# Side-chain swaps in a minibinder for an AsnC family regulator

Our target is an AsnC family transcriptional regulator.

Target sequence: MKNQTLQMNYNFDNSILRVDETDAKIIKLIQEDPSRSHSSIAREINISQPTVGIRIKKLKESGILQIQPGINFKNANIKLIMVHLGVKNPTKVLEMAKNCPLMLNAFKISGEYNVSIFLAGTNIRQLYTVVNHHFRANSEVQKVSMELITEFAKNFILPMVSESETLRPSLESGYDANCEFCKSS

Starting binder: MTEKQRRELKRDTLRNARLLLEAAREARDDPEKRAELREMAEQVFGFYADQLGEEFVEEAFKEVKKAL

Predicted structure:
Amino acid sequence: MKNQTLQMNYNFDNSILRVDETDAKIIKLIQEDPSRSHSSIAREINISQPTVGIRIKKLKESGILQIQPGINFKNANIKLIMVHLGVKNPTKVLEMAKNCPLMLNAFKISGEYNVSIFLAGTNIRQLYTVVNHHFRANSEVQKVSMELITEFAKNFILPMVSESETLRPSLESGYDANCEFCKSS
Amino acid sequence: MTEKQRRELKRDTLRNARLLLEAAREARDDPEKRAELREMAEQVFGFYADQLGEEFVEEAFKEVKKAL
Repeated sequence: MKNQTLQMNYNFDNSILRVDETDAKIIKLIQEDPSRSHSSIAREINISQPTVGIRIKKLKESGILQIQPGINFKNANIKLIMVHLGVKNPTKVLEMAKNCPLMLNAFKISGEYNVSIFLAGTNIRQLYTVVNHHFRANSEVQKVSMELITEFAKNFILPMVSESETLRPSLESGYDANCEFCKSS
Repeated sequence: MTEKQRRELKRDTLRNARLLLEAAREARDDPEKRAELREMAEQVFGFYADQLGEEFVEEAFKEVKKAL
């Protein structure tokens, strides 16, 4: 049995992330400290600074590496919950979620519930109000399960712009005039 | 509120209230975390008192108390 078959299996890491060993080391260092200079990275892994710069640029252009500031929901005063939905048209719900500032992300999933949402609010009572008003009462939503997060195993960082004049009222009210769910209610 | 919507709300209430208070008991070495979890549980019960009435809240509290 030739090593070529094992080569395919070992390319598993490269196939999945489409990166080589050097790129993986760069990604690890950036994940540990995104403010590290290219020269610092170059010294750590013993390659030239221009090479680090080229590799980082390529990783960013491919979309594999993205540096995005976010709110760490493990420590934030903003509450985050999961909402599971059984809906008639899960694709439509995902499209609507793309434009809702309170839905930090949404997923089509396999199973009895076919959409899952990360929903943000200022407190749990408000989040219950949002879920009840926008999902439970919505005829396109066949079933709802609201899951509270009591503990995070790790930091959980999602992009959220909470100081926007339009977003802050939405976070405080649980209503957004531009959100399809809010308008249809 | 339809009967289906009411059942879903009650199910979420009982499960979430139980989870929050159990997590608060488990966080006995972290007073700030315990206070946060208890406040969340109070908010859960407060919402349901507004929607379903005091008798539902008392029933839910008794069931959660049994689990603790």

Every structure here is a computer model, and every effect on binding is predicted from those models rather than measured.

## Phe47 to Gln

We begin in the binder's second helix, swapping Phe47 to Gln, and predicted affinity decreases. In the starting design, our reference, the ring rests against Arg125, Tyr128, Thr129 and Asn132 on a target helix. The variant cannot be placed reliably, but a flexible amide is presumably a poor substitute for that broad, nonpolar surface.

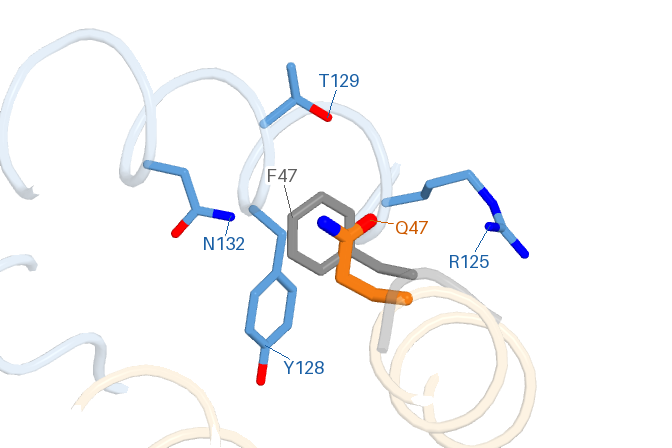
Phe47 to Gln beside Arg125, Tyr128, Thr129 and Asn132, with the old side chain gray, the new one orange and target residues blue. Each close-up shows one of several predicted models, with close polar atoms joined by dashes; the text follows the consensus of the predictions, so the two can differ.

## Arg11 to Tyr

Moving to the first helix, Arg11 to Tyr is predicted to be neutral. The arginine hydrogen-bonds to the target's Val144 backbone but lies near the like charge of its Arg136. Tyrosine makes no lasting contact, so losing a bond and relieving a repulsion may cancel out.

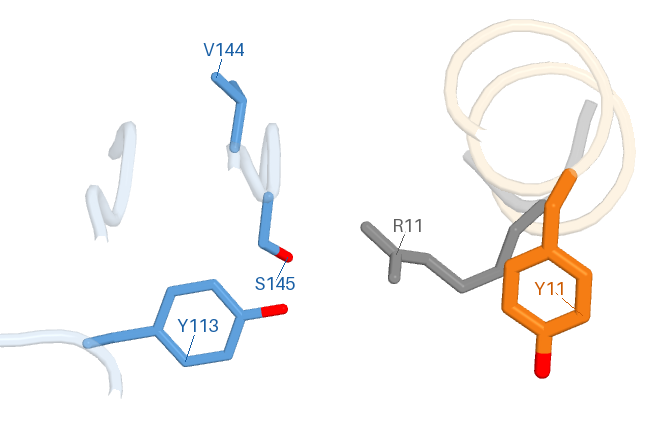
Arg11 to Tyr, with the target's Tyr113, Val144 and Ser145.

## Gln43 to Arg

With Gln43 to Arg, in the second helix, computed binding goes down sharply. Glutamine lies against the target's Asn123 and Arg125 and hydrogen-bonds to the backbone of Ile124 and Arg125. The variant's placement is uncertain. Arginine is probably too long to keep those bonds, and it would bring positive charge close to Arg125.

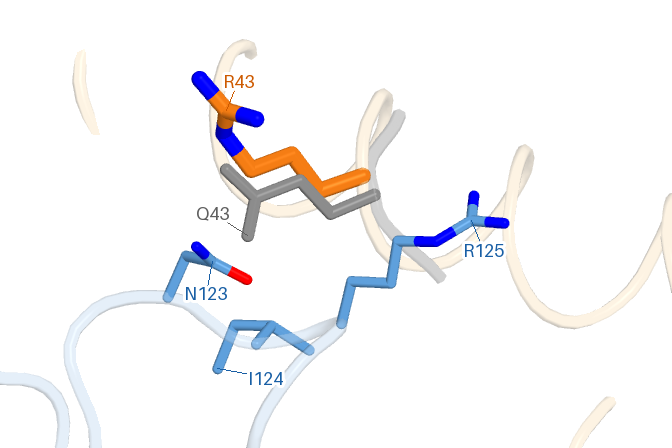
Gln43 to Arg, with the target's Asn123, Ile124 and Arg125.

## Leu9 to Val

Swapping Leu9 to Val in the first helix leaves predicted affinity about the same. Leucine touches the target's Tyr128, whereas valine touches its Arg136. The binder's Thr13 picks up Tyr128, and its Phe47 loses touch with Arg125. It looks like an even trade.

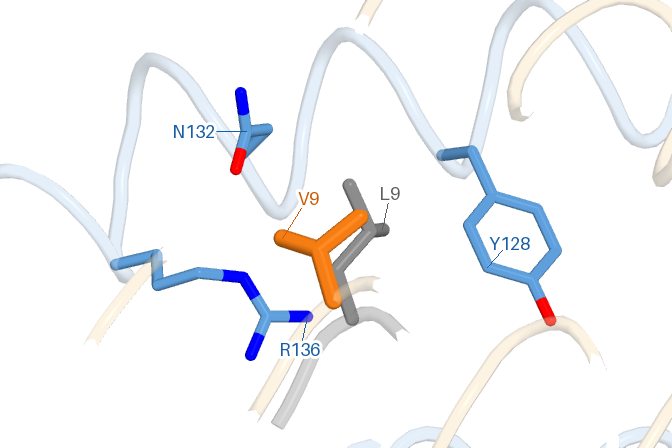
Leu9 to Val, with the target's Tyr128, Asn132 and Arg136.

## Phe47 to Lys

Back in the second helix, Phe47 to Lys is predicted to be strongly deleterious. We give up the ring's packing along the target helix, and no dependable binding arrangement emerges. Like glutamine, lysine lacks a flat hydrophobic face. Its positive charge near the target's Arg125 may explain why it fares even worse.

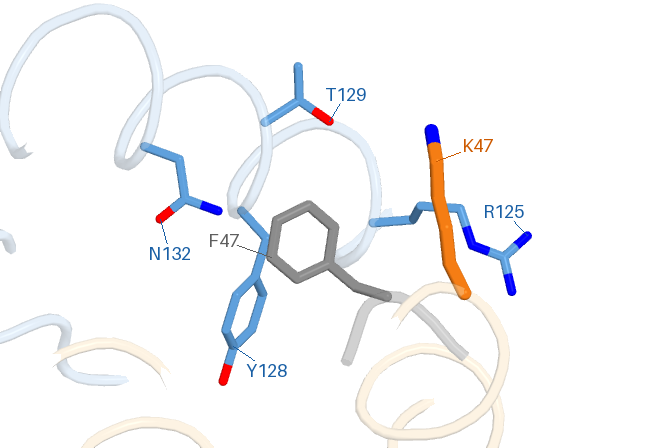
Phe47 to Lys, with the target's Arg125, Tyr128, Thr129 and Asn132.

## Gln5 to Lys

Near the start of the first helix, Gln5 to Lys is predicted to be neutral. Both side chains lean on the target's Arg136 and hydrogen-bond to its backbone, and lysine also reaches the backbone of Asn138 and Val141. The binder's Glu8 and Leu9 gain packing, but its Lys4, Arg11 and Arg15 lose backbone bonds to a target strand. The gains seem to be offset further along the helix.

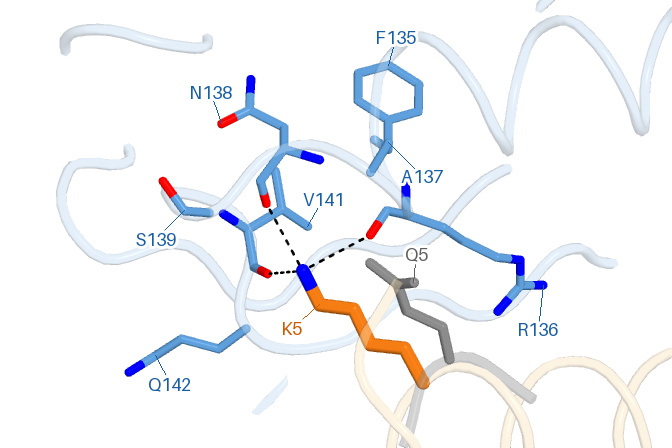
Gln5 to Lys, with target residues including Arg136, Asn138 and Val141.

## Asp12 to Trp

When we swap Asp12 to Trp, predicted affinity decreases steeply. This first-helix aspartate forms a salt bridge with the target's Arg136 and a hydrogen bond to its Met146 backbone. The variant's model is too uncertain to read contacts from, but a bulky, uncharged ring cannot make that salt bridge and may crowd the strand.

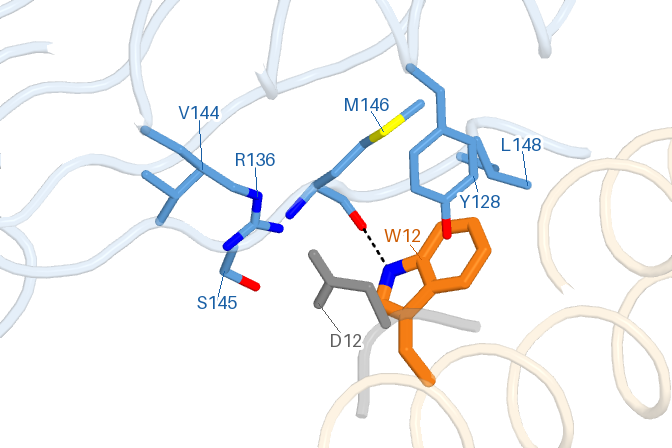
Asp12 to Trp, with target residues including Tyr128, Arg136 and Met146.

## Asp12 to Tyr

Asp12 to Tyr is also predicted to be deleterious, though less severely. Again the aspartate's links to the target's Arg136 and Met146 give way to an unreliable placement. Taken together, the two aromatic variants suggest that this site prefers something short and polar.

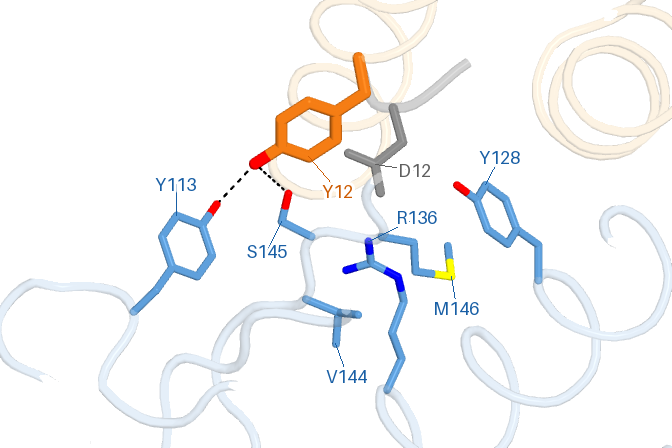
Asp12 to Tyr, with target residues including Arg136, Val144 and Met146.

## Leu19 to Glu

Further along the first helix, Leu19 to Glu leaves computed binding essentially unchanged. Leucine rests on the target's Thr150, while glutamate finds no consistent partner. Meanwhile, the binder's Glu8 gains packing against the target's Lys143 and Val144. Either that compensates, or the leucine contributes little.

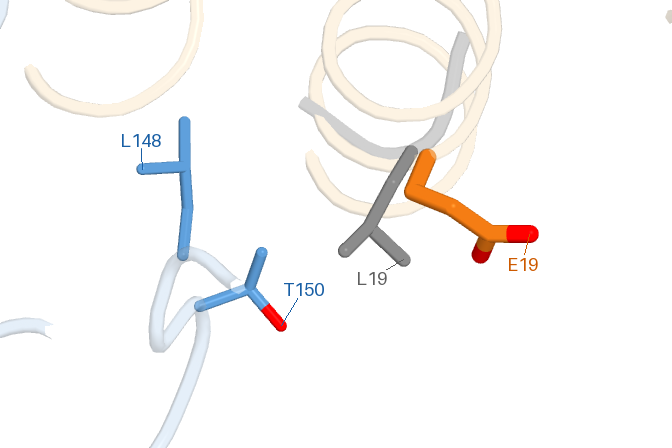
Leu19 to Glu, with the target's Leu148 and Thr150.

## Val44 to Ala

Now we swap Val44 to Ala in the second helix, and predicted affinity increases. Alanine touches the target's Tyr128 just as valine does, so look at the rest of the binder: Asp12 now packs against the target's Ser145, Leu20 against its Thr150, and Gln43 against its Ile124. The smaller side chain may let both helices settle closer. This variant becomes the reference.

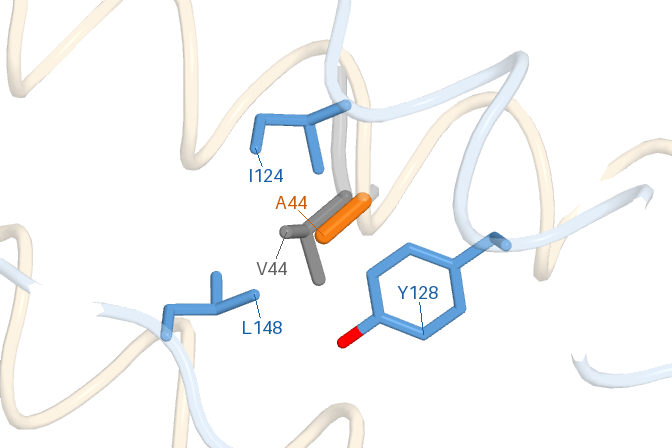
Val44 to Ala, with the target's Ile124, Tyr128 and Leu148.

## Tyr48 to Phe

One helical turn along, with Ala44 in place, Tyr48 to Phe is predicted to be beneficial. Tyrosine has no persistent target contact, but phenylalanine nestles against the target's Tyr128 and Met146. Without the hydroxyl, the ring is plausibly easier to bury among these largely nonpolar side chains.

The first helix adjusts too. Its Arg11 leaves the target's Arg136 and hydrogen-bonds to Tyr113, while Glu8 and Leu19 gain packing. Against that, the binder's Leu9 loses the target's Tyr128, and its Arg15 loses a bond to the Met146 backbone. We carry Phe48 into the reference.

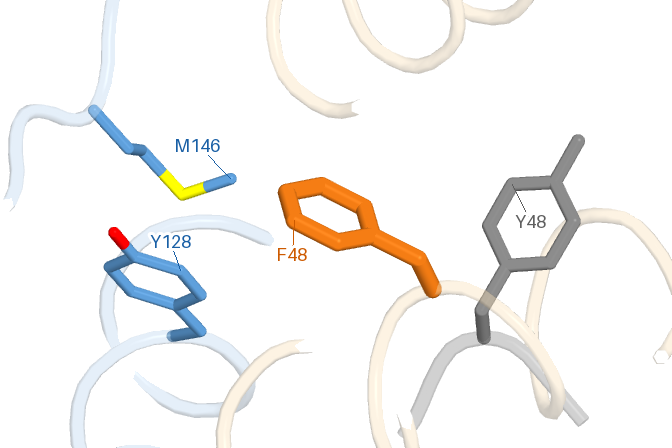
Tyr48 to Phe, with the target's Tyr128 and Met146.

## Gln51 to Ser

Computed binding goes down when Gln51, in the second helix, is swapped to Ser. Glutamine only grazes the target's Asn132, and serine has no regular contact. That small loss hardly explains the result, but several shifts seen with Phe48 also reverse. The binder's Arg11 leaves the target's Tyr113 and returns toward Arg136, and its Leu19 loses Leu148 and Thr150, although Leu9 and Arg15 recover their contacts. Glutamine may help hold the more favorable arrangement, and it stays.

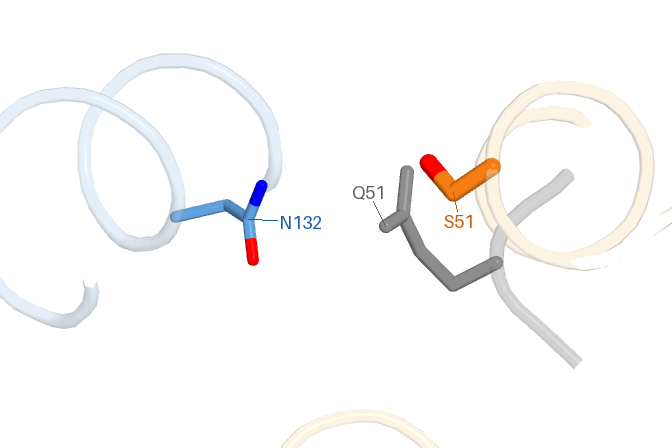
Gln51 to Ser, with the target's Asn132.

## Gln5 to Thr

We return to the first helix with Gln5 to Thr, and predicted affinity increases. Threonine keeps the packing on the target's Arg136 but drops the hydrogen bond to its backbone. Far away, the binder's Glu39 gains contact with the target's Lys79. These contacts do not clearly explain the gain, though a compact side chain might let the binder sit slightly differently. Thr5 joins Ala44 and Phe48 in the reference.

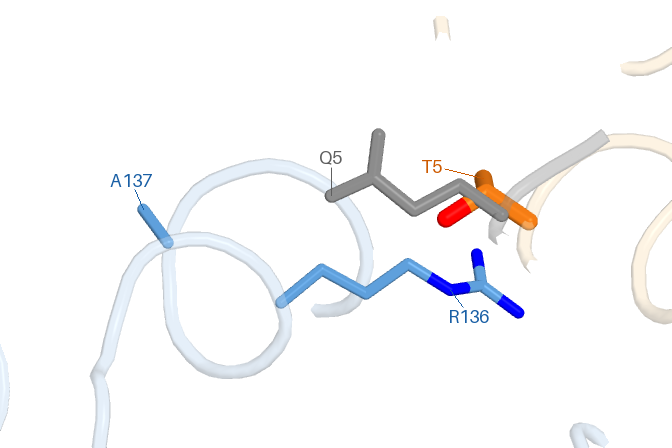
Gln5 to Thr, with the target's Arg136 and Ala137.

## Leu19 to Ala

Against this reference, Leu19 to Ala is predicted to be neutral. The first-helix leucine now covers the target's Leu148 and Thr150, while alanine only brushes Thr150. Together with the glutamate variant, this suggests that packing here is dispensable. The reference keeps its leucine.

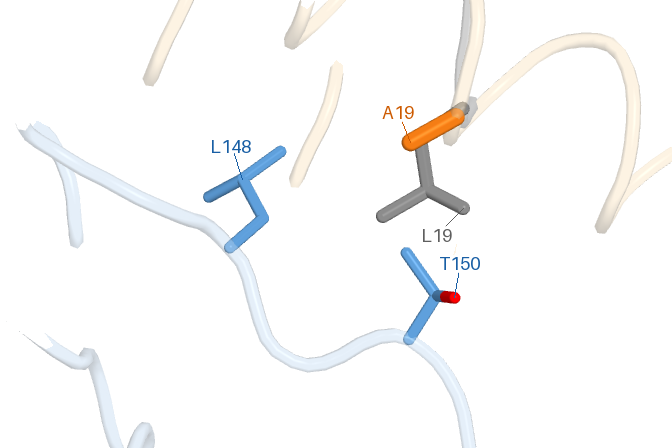
Leu19 to Ala, with the target's Leu148 and Thr150.

## Lys10 to Glu

Reversing a charge in the first helix, Lys10 to Glu, makes no real difference to predicted affinity. Neither side chain engages the target consistently, which is probably why either charge is tolerated. We keep the lysine.

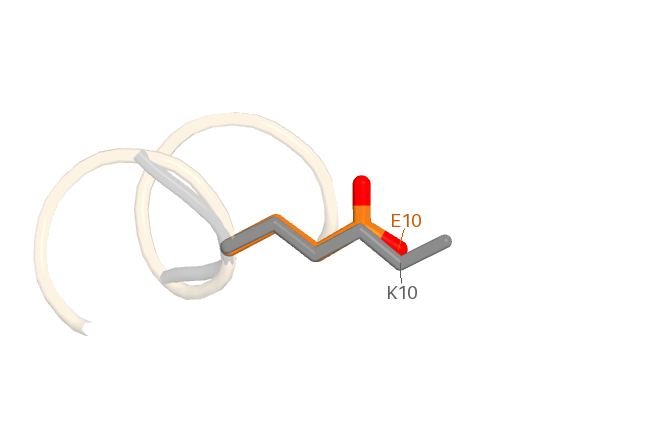
Lys10 to Glu, with no target residue near enough to be drawn.

## The resulting design

The best design overall combines Val44 to Ala, Tyr48 to Phe and Gln5 to Thr. Its computed binding is far above that of the start, and its interface is modelled with confidence.

Final binder: MTEKTRRELKRDTLRNARLLLEAAREARDDPEKRAELREMAEQAFGFFADQLGEEFVEEAFKEVKKAL

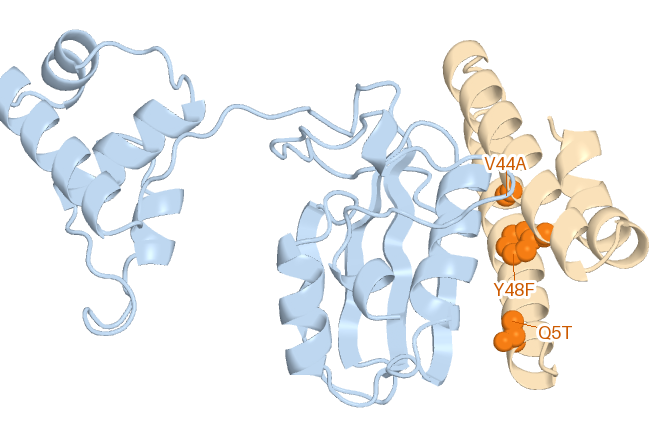
The whole final complex, with the target pale blue, the binder pale orange and the side chains that differ from the start as orange spheres.

## What this target wants from a binder

So what do the predictions favor? On the binder's second helix, they favor nonpolar rings at positions 47 and 48, covering the target's Tyr128 and Met146, with a small residue at 44. Around these sit glutamines: Gln43 bonds to the target's Ile124 backbone, and Gln51, in the final model, to its Asn132. The binder's Asp50 and Glu39 pair with the target's Arg125 and Lys79, though neither is tested by a swap.

On the first helix, they favor a compact threonine at 5 and a short, polar side chain at 12. In the final model, Asp12 keeps its bond to the target's Met146 backbone, while the salt bridge to Arg136 comes from the binder's Glu8. Binder positions 9, 10, 11 and 19 tolerate the swaps tried.

The predictions argue against aromatic bulk at 12, glutamine or lysine at 47, and shortening Gln51 to serine. They particularly disfavor positive charge at 43 or 47, beside the target's Arg125.